The binder covers an exposed strand edge, with the loops and short helix beside it, on a leucine-rich repeat domain-containing protein from Flavobacteriales. It is a 63-residue minibinder whose first strand pairs with that edge, while its second strand and a helix lie against the neighbouring surface.

Target sequence: MLNVPLQVFPEWITDVKTLKCLMIRGSDIDVIPESVIKLDKLKTFRIEDCPFDKVPDWFYKMHHLKYLGFRDTKIKCLNPGLFPKNLKQLHLDGTRFYETADFEDLKTALKGTKVY

Starting binder: MKSYDIFILIDFDKGSRKTVVKAFIREGDSDSEIKLYLSKKSDDTEEAFREVRREIEEFLRKQ

Here is the predicted structure of the unmutated complex.
Amino acid sequence: MLNVPLQVFPEWITDVKTLKCLMIRGSDIDVIPESVIKLDKLKTFRIEDCPFDKVPDWFYKMHHLKYLGFRDTKIKCLNPGLFPKNLKQLHLDGTRFYETADFEDLKTALKGTKVY
Amino acid sequence: MKSYDIFILIDFDKGSRKTVVKAFIREGDSDSEIKLYLSKKSDDTEEAFREVRREIEEFLRKQ
Repeated sequence: MLNVPLQVFPEWITDVKTLKCLMIRGSDIDVIPESVIKLDKLKTFRIEDCPFDKVPDWFYKMHHLKYLGFRDTKIKCLNPGLFPKNLKQLHLDGTRFYETADFEDLKTALKGTKVY
Repeated sequence: MKSYDIFILIDFDKGSRKTVVKAFIREGDSDSEIKLYLSKKSDDTEEAFREVRREIEEFLRKQ
């Protein structure tokens, strides 16, 4: 039987109230459910190497995040206001985001954040 | 009542089509004492992920 990656965000994870770190690399996930907001202890959230192409418009509400990653996704254009303000690191390498004027606006808006 | 930090990592390698799942639980108010560690390489992503869920829930039930 051929192994396949995760197809859908595993929503049961949002019931793990003390989750501090979630890293999923290599999936067919294309939507992040808003229920992720329930994870109010989450510091690290990386969903990478997948067809995900849009940062949800509610994402700025995840105030506790310190490390955020979308490496090797299909993200091309981002509204800088969609990111929480207290990030230490944001990984966007392997996307085409670097090719837009939004990238410079993002770096300015997130001056205290290391953007890769 | 003790609090615990939970870490879940899953990596599917598209070349080898192997899945690595890792989960660990650490006491959240103190140093780096690890209370549960699971690392599994698998040919069945959904089964491996169900195992992680089961282990985490069992640990929390015992607390």

All structures and changes in binding here are computed, not measured. Each mutant is built from, and compared with, the best design so far, called the template. Substitutions are always in the binder, and target residues are marked as such.

## Mutant 1: R53I

R53, on the binder's helix, rests against target W12. Is the binder improved by R53I?

Prediction: It appears not; binding hardly changes. Isoleucine touches target W12 and I13, while binder I6 loses its hold on target V16 and T18. The gain and losses may cancel.

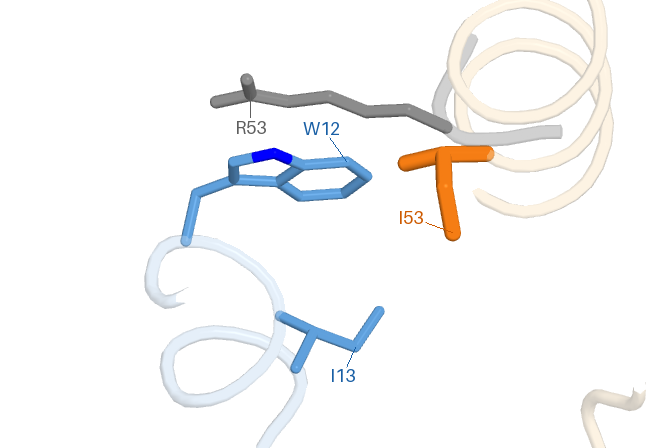
R53I beside target W12 and I13, with the old side chain gray, the new one orange and target residues blue, as in every close-up. The close-ups each come from a single predicted structure, whose polar contacts are dashed; a bond that most other predictions lack is treated as absent in the text.

## Mutant 2: F12Y

F12, in the first strand, lies against target N3, V4, P5 and G26 and pairs with the backbone of target R25. Does F12Y help or hurt?

Prediction: It helps, and becomes the template. Tyrosine keeps those contacts and adds a hydrogen bond to the target N3 backbone. Binder R53 also gains a salt bridge to target D15, while R17 and T45 lose some hydrogen bonds, so the benefit may not come from the hydroxyl alone.

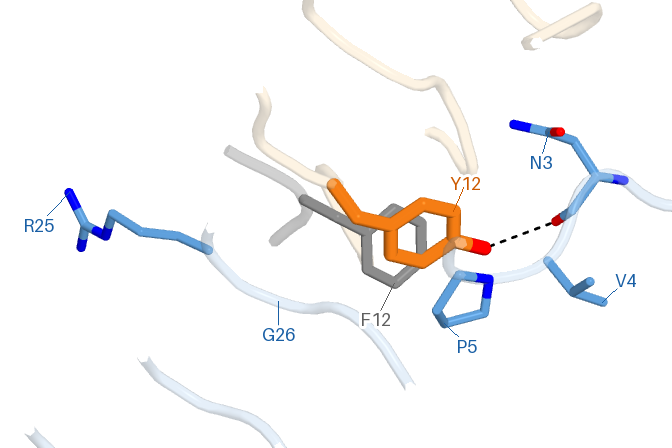
F12Y with target N3, V4, P5, R25 and G26.

## Mutant 3: T45Q

The helix residue T45 hydrogen-bonds to target N3. If only better binders are worth making, does T45Q qualify?

Prediction: It doesn't; binding is flat. Glutamine bonds to the target V4 backbone instead and touches target L6, apparently an even trade.

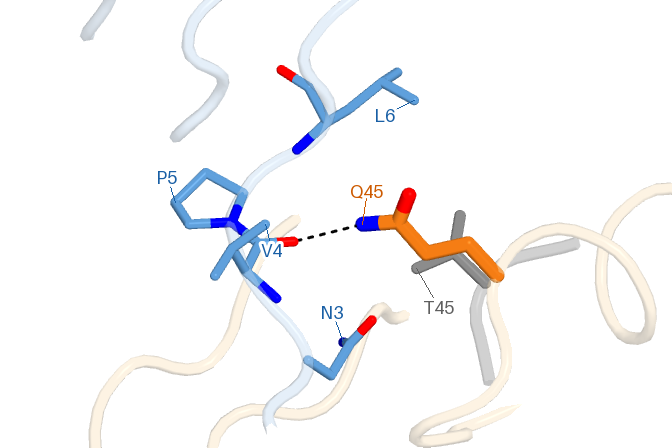
T45Q with target N3, V4, P5 and L6.

## Mutant 4: I6V+I8T+Y12M+D43E

In the first strand, I6 touches target V16 and L19, I8 nestles among target W12, I13, L19 and L22, and Y12 covers target N3 to P5. Loop residue D43 grazes target N3. Does I6V+I8T+Y12M+D43E improve the binder?

Prediction: It appears not; binding worsens sharply. V6 keeps its packing and E43 stays peripheral. T8 retains only backbone pairing, and M12 loses target V4 and the hydrogen bond to target N3. A small polar residue in a hydrophobic patch is a plausible cause, though no substitution is isolated.

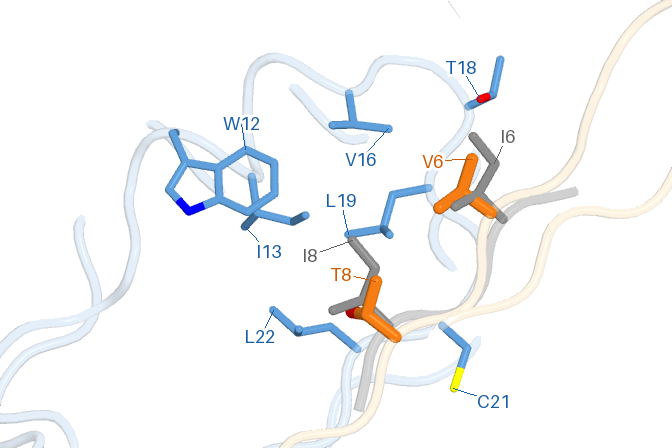
I8T and I6V with target W12, I13, V16, L19 and L22.

## Mutant 5: I8M

I8 contacts target W12, I13, L19 and L22. Is I8M a help or a hindrance?

Prediction: Neither. Methionine loses target L19 but keeps the others and the strand pairing. A flexible nonpolar chain seems to cover the patch adequately.

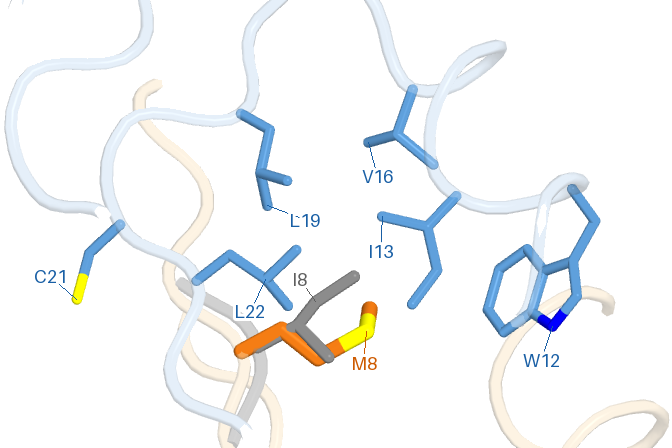
I8M with target W12, I13, L19 and L22.

## Mutant 6: L9Y

L9, in the first strand, leans on target M23. On a budget reserved for improvements, does L9Y earn a place?

Prediction: No; binding stays level. Tyrosine leans on the same methionine, and its larger ring finds no further partner.

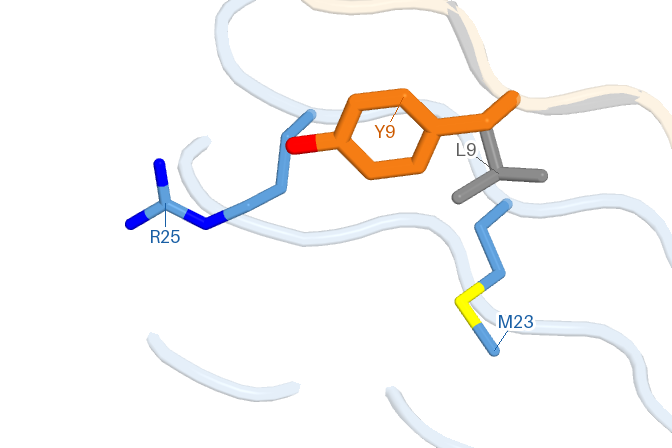
L9Y with target M23 and R25.

## Mutant 7: R17S+K18M+D43S+F49M

Second-strand R17 touches target L2 and bonds through its backbone to target N3, which K18 and D43 only brush. Helix residue F49 covers target L6, P10 and W12. Is R17S+K18M+D43S+F49M an improvement?

Prediction: It appears not; little changes. S17 gives up target L2 but keeps the backbone bond, M18 and S43 remain marginal, and M49 covers what phenylalanine did. An aromatic ring seems unnecessary at binder position 49.

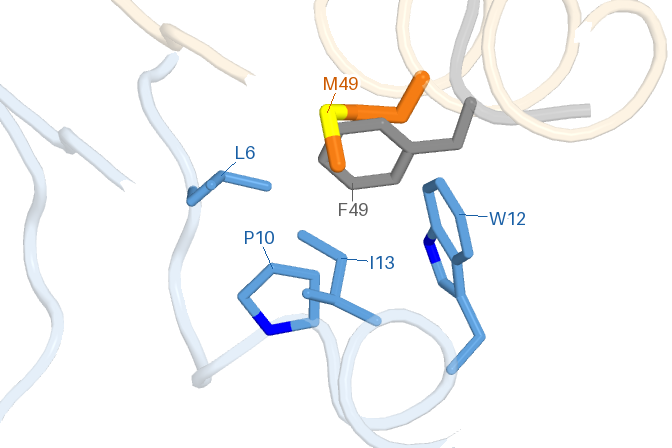
F49M with target L6, P10, W12 and I13.

## Mutant 8: F7G+D11E+F49Y+R53Q

First-strand F7 lies on target K20 and C21, and D11 skims target R25. F49 covers target L6, P10 and W12, while R53 touches target W12 and pairs with target D15. Does F7G+D11E+F49Y+R53Q help or hurt?

Prediction: It hurts. G7 has no side chain to pack, Y49 loses target P10, Q53 loses the salt bridge, and E11 gains nothing. Glycine also tends to destabilize strands. Any of these losses could contribute.

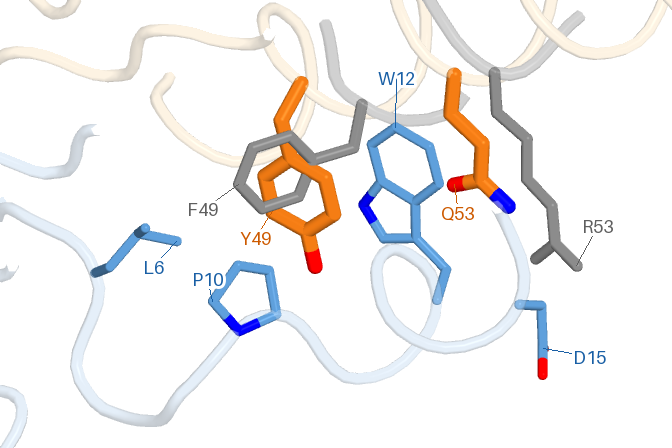
F49Y and R53Q with target L6, P10, W12 and D15.

## Mutant 9: L9E

L9 has target M23 as its packing partner. Would L9E make a shortlist of stronger binders?

Prediction: It wouldn't; binding is about the same. Glutamate still touches target M23 and adds a salt bridge to target R25. Exposed ion pairs often gain little over contact with water, which may apply here.

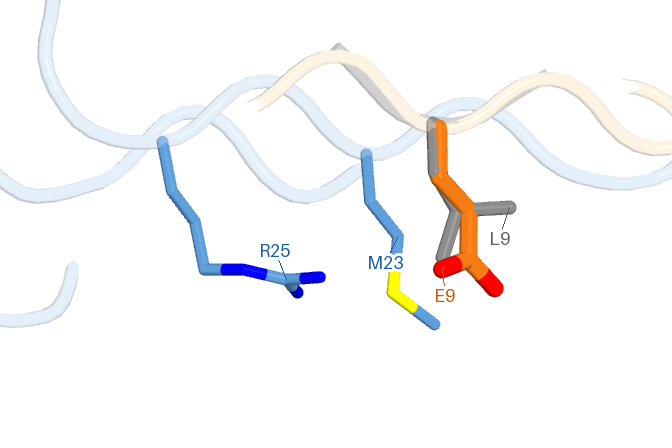
L9E with target M23 and R25.

## Mutant 10: R53E

R53 rests on target W12 and forms a salt bridge with target D15. Is the binder improved by R53E?

Prediction: It appears not; binding falls steeply. Glutamate still touches target W12, but the bridge is gone, and binder I8 and T19 lose contacts too. Since uncharged isoleucine was tolerated in the starting binder, repulsion from target D15 is a likelier cause than the absence of arginine.

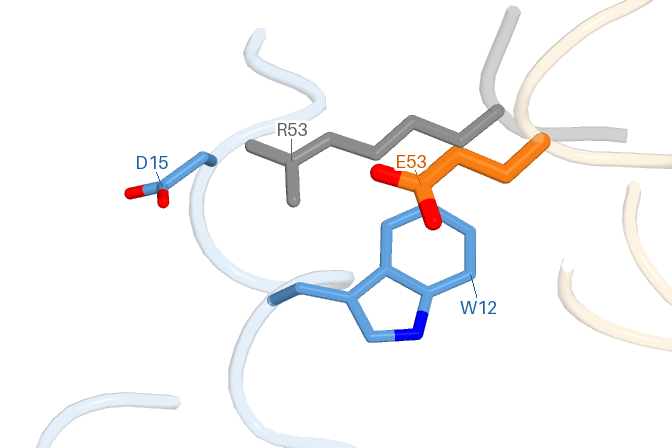
R53E with target W12 and D15.

## Mutant 11: I6V+K14R+A23L+F49L

I6 touches target V16 and L19, loop residue K14 scarcely reaches target D49, second-strand A23 has no steady target partner, and F49 covers target L6, P10 and W12. Does I6V+K14R+A23L+F49L help or hurt?

Prediction: It helps, and all four substitutions enter the template. R14 forms salt bridges with target D28 and D49 and hydrogen bonds to the backbones of target S27 and D49, a good match for arginine's broad, positive tip. V6 adds a backbone bond to target T18, L23 stays out of contact, and L49 keeps target L6 and P10. Binder R53 loses its salt bridge. The new polar network is suggestive, but the credit cannot be assigned.

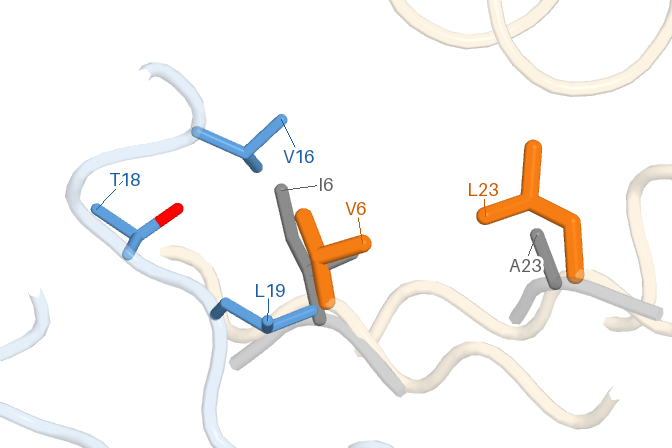
I6V and A23L with target V16, T18 and L19.

## Mutant 12: Y12F

Y12 covers target N3, V4, P5 and G26 and hydrogen-bonds to the target N3 backbone. If only gains justify the expense, does Y12F qualify?

Prediction: It doesn't; binding is flat. Phenylalanine keeps the packing, and binder R17 picks up a bond to the target N3 backbone, perhaps replacing the one lost. The hydroxyl's earlier advantage seems to depend on its surroundings.

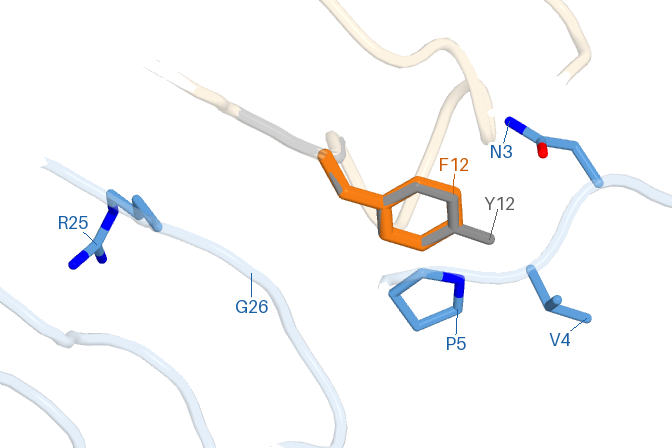
Y12F with target N3, V4, P5, R25 and G26.

## Mutant 13: R17M

R17 lies along target L2 and makes a backbone bond to target N3. Does R17M improve matters?

Prediction: It appears not; binding holds steady. Methionine preserves both contacts, suggesting that the positive charge is dispensable.

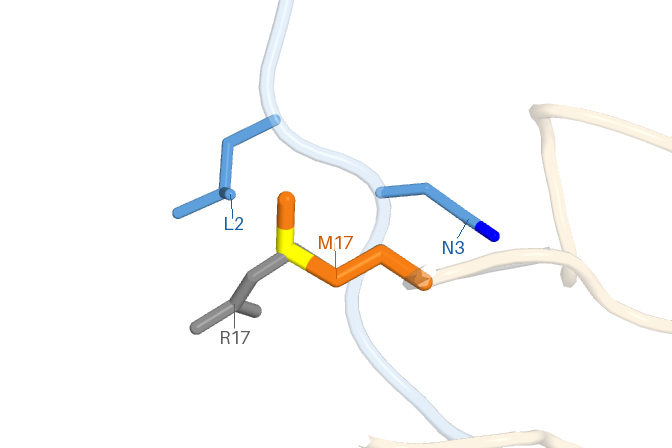
R17M with target L2 and N3.

## Mutant 14: I8V+Y12R+L49S+R53L

I8 touches target I13, L19 and L22, and Y12 covers target N3 to P5. On the helix, L49 meets target L6 and P10, and R53 meets target W12. Does I8V+Y12R+L49S+R53L help or hurt?

Prediction: It hurts badly. V8 and L53 keep their partners, but R12 no longer packs against target N3 and V4, and S49 trades target L6 and P10 for W12. Binder R14 also loses target S27 and D28. Poorer nonpolar coverage may be responsible, though the effects cannot be separated.

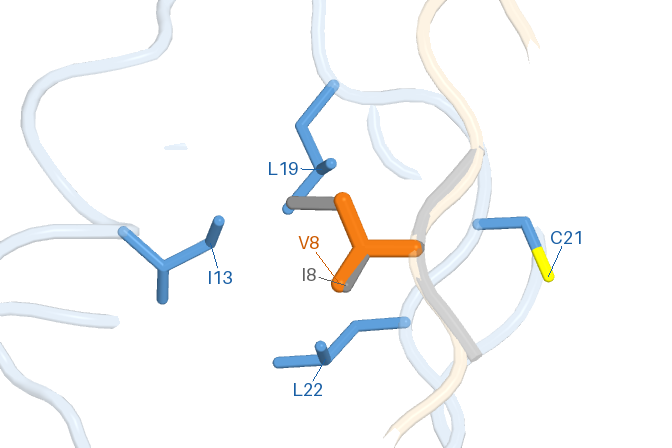
I8V with target I13, L19, C21 and L22.

## Mutant 15: I8L+D43P+E46D+E58D

I8 contacts target I13, L19 and L22, and D43 brushes target N3. On the helix, E46 grazes target L6 and E58 has no steady target contact. Does I8L+D43P+E46D+E58D merit a place among stronger binders?

Prediction: It doesn't; binding barely moves. L8 loses target L19, as methionine did, P43 gains a backbone bond to target N3, and neither new aspartate engages the target. Binder R14 loses its bridge to target D28 without evident cost.

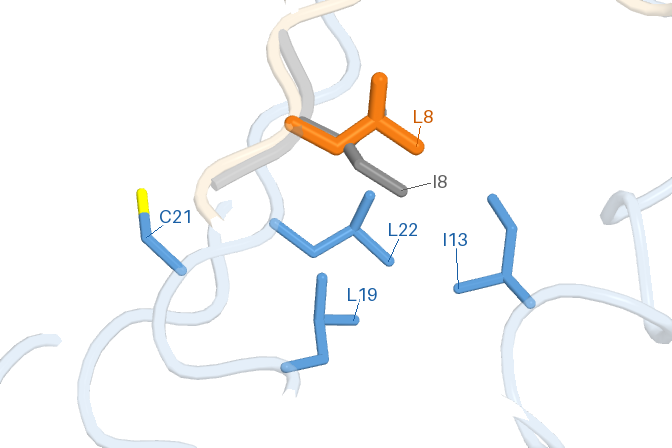
I8L with target I13, L19, C21 and L22.

## Mutant 16: I10L+Y12E+R17K+T19K

First-strand I10 touches target L6 and I24, and Y12 covers target N3 to P5 and pairs with target R25. In the second strand, R17 touches target L2 and T19 bonds to target N3. Is the binder improved by I10L+Y12E+R17K+T19K?

Prediction: It appears not; binding is much weaker. E12 loses nearly everything, including strand pairing. L10 loses target L6, K17 loses target L2, and K19 shifts to the target G26 backbone. Much of binder R14's network goes too, so this end of the interface probably loosens as a whole.

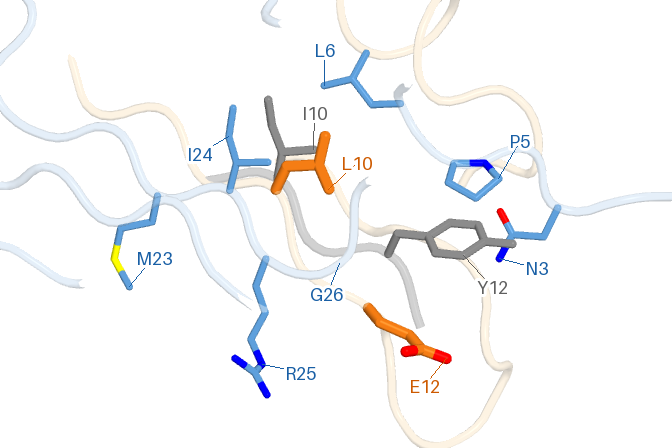
I10L and Y12E with target N3, P5, L6, I24, R25 and G26.

## Mutant 17: F7D+I8F+I10W+R17N

F7 lies on target K20 and C21, I8 on target I13, L19 and L22, I10 on target L6 and I24, and R17 on target L2. Does F7D+I8F+I10W+R17N help or hurt?

Prediction: It hurts greatly. D7 loses target K20, F8 loses target L19 and N17 loses target L2, while W10 keeps its partners. The contacts alone hardly explain so large a drop. The bulky rings may crowd the interface, and aspartate is a poor strand former.

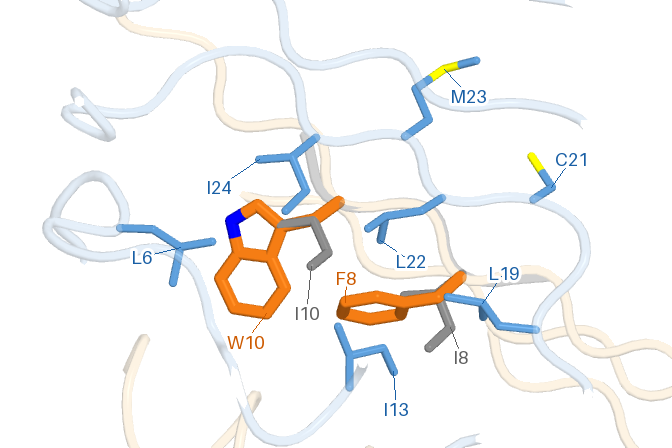
I8F and I10W with target L6, I13, L19, L22 and I24.

## Mutant 18: R14H

R14 forms salt bridges with target D28 and D49 and bonds to the backbones of target S27 and D49. With a budget only for gains, does R14H qualify?

Prediction: It doesn't; binding is flat. Histidine keeps just a hydrogen bond to target D49. Losing the rest costs little, which cautions against crediting arginine alone for the earlier gain.

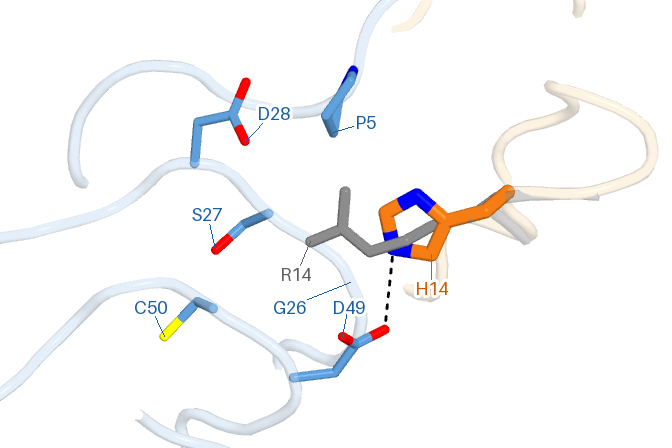
R14H with target S27, D28 and D49.

## What the target wants

The best design is mutant 11, carrying I6V+F12Y+K14R+A23L+F49L relative to the start. It is predicted to bind better than the starting binder, with a confidently modelled interface.

Final binder: MKSYDVFILIDYDRGSRKTVVKLFIREGDSDSEIKLYLSKKSDDTEEALREVRREIEEFLRKQ

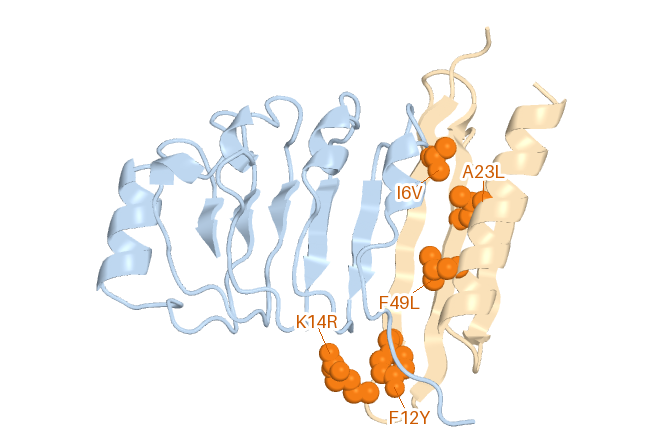
The final complex, with the target pale blue, the binder pale orange and side chains that differ from the start as orange spheres.

The predictions favor a binder strand that pairs with the target backbone from T18 to R25 and presents medium-sized nonpolar side chains: valine or isoleucine at binder position 6, isoleucine, leucine or methionine at 8, and isoleucine at 10. They also favor phenylalanine at binder position 7 and tyrosine or phenylalanine at 12, over target N3 to P5. On the binder's helix, leucine, methionine or phenylalanine at 49 covers target L6 and P10. Arginine at binder position 14 suits target D28 and D49 but seems optional, and binder positions 9, 17, 43 and 45 tolerate change.

The clearest thing to avoid is a negative charge at binder position 53, near target D15. Less certainly, because they appear only in combinations, the predictions disfavor glycine or aspartate at binder position 7, threonine or valine at 8, large rings at 8 and 10, a nonaromatic residue at 12, and serine or tyrosine at 49.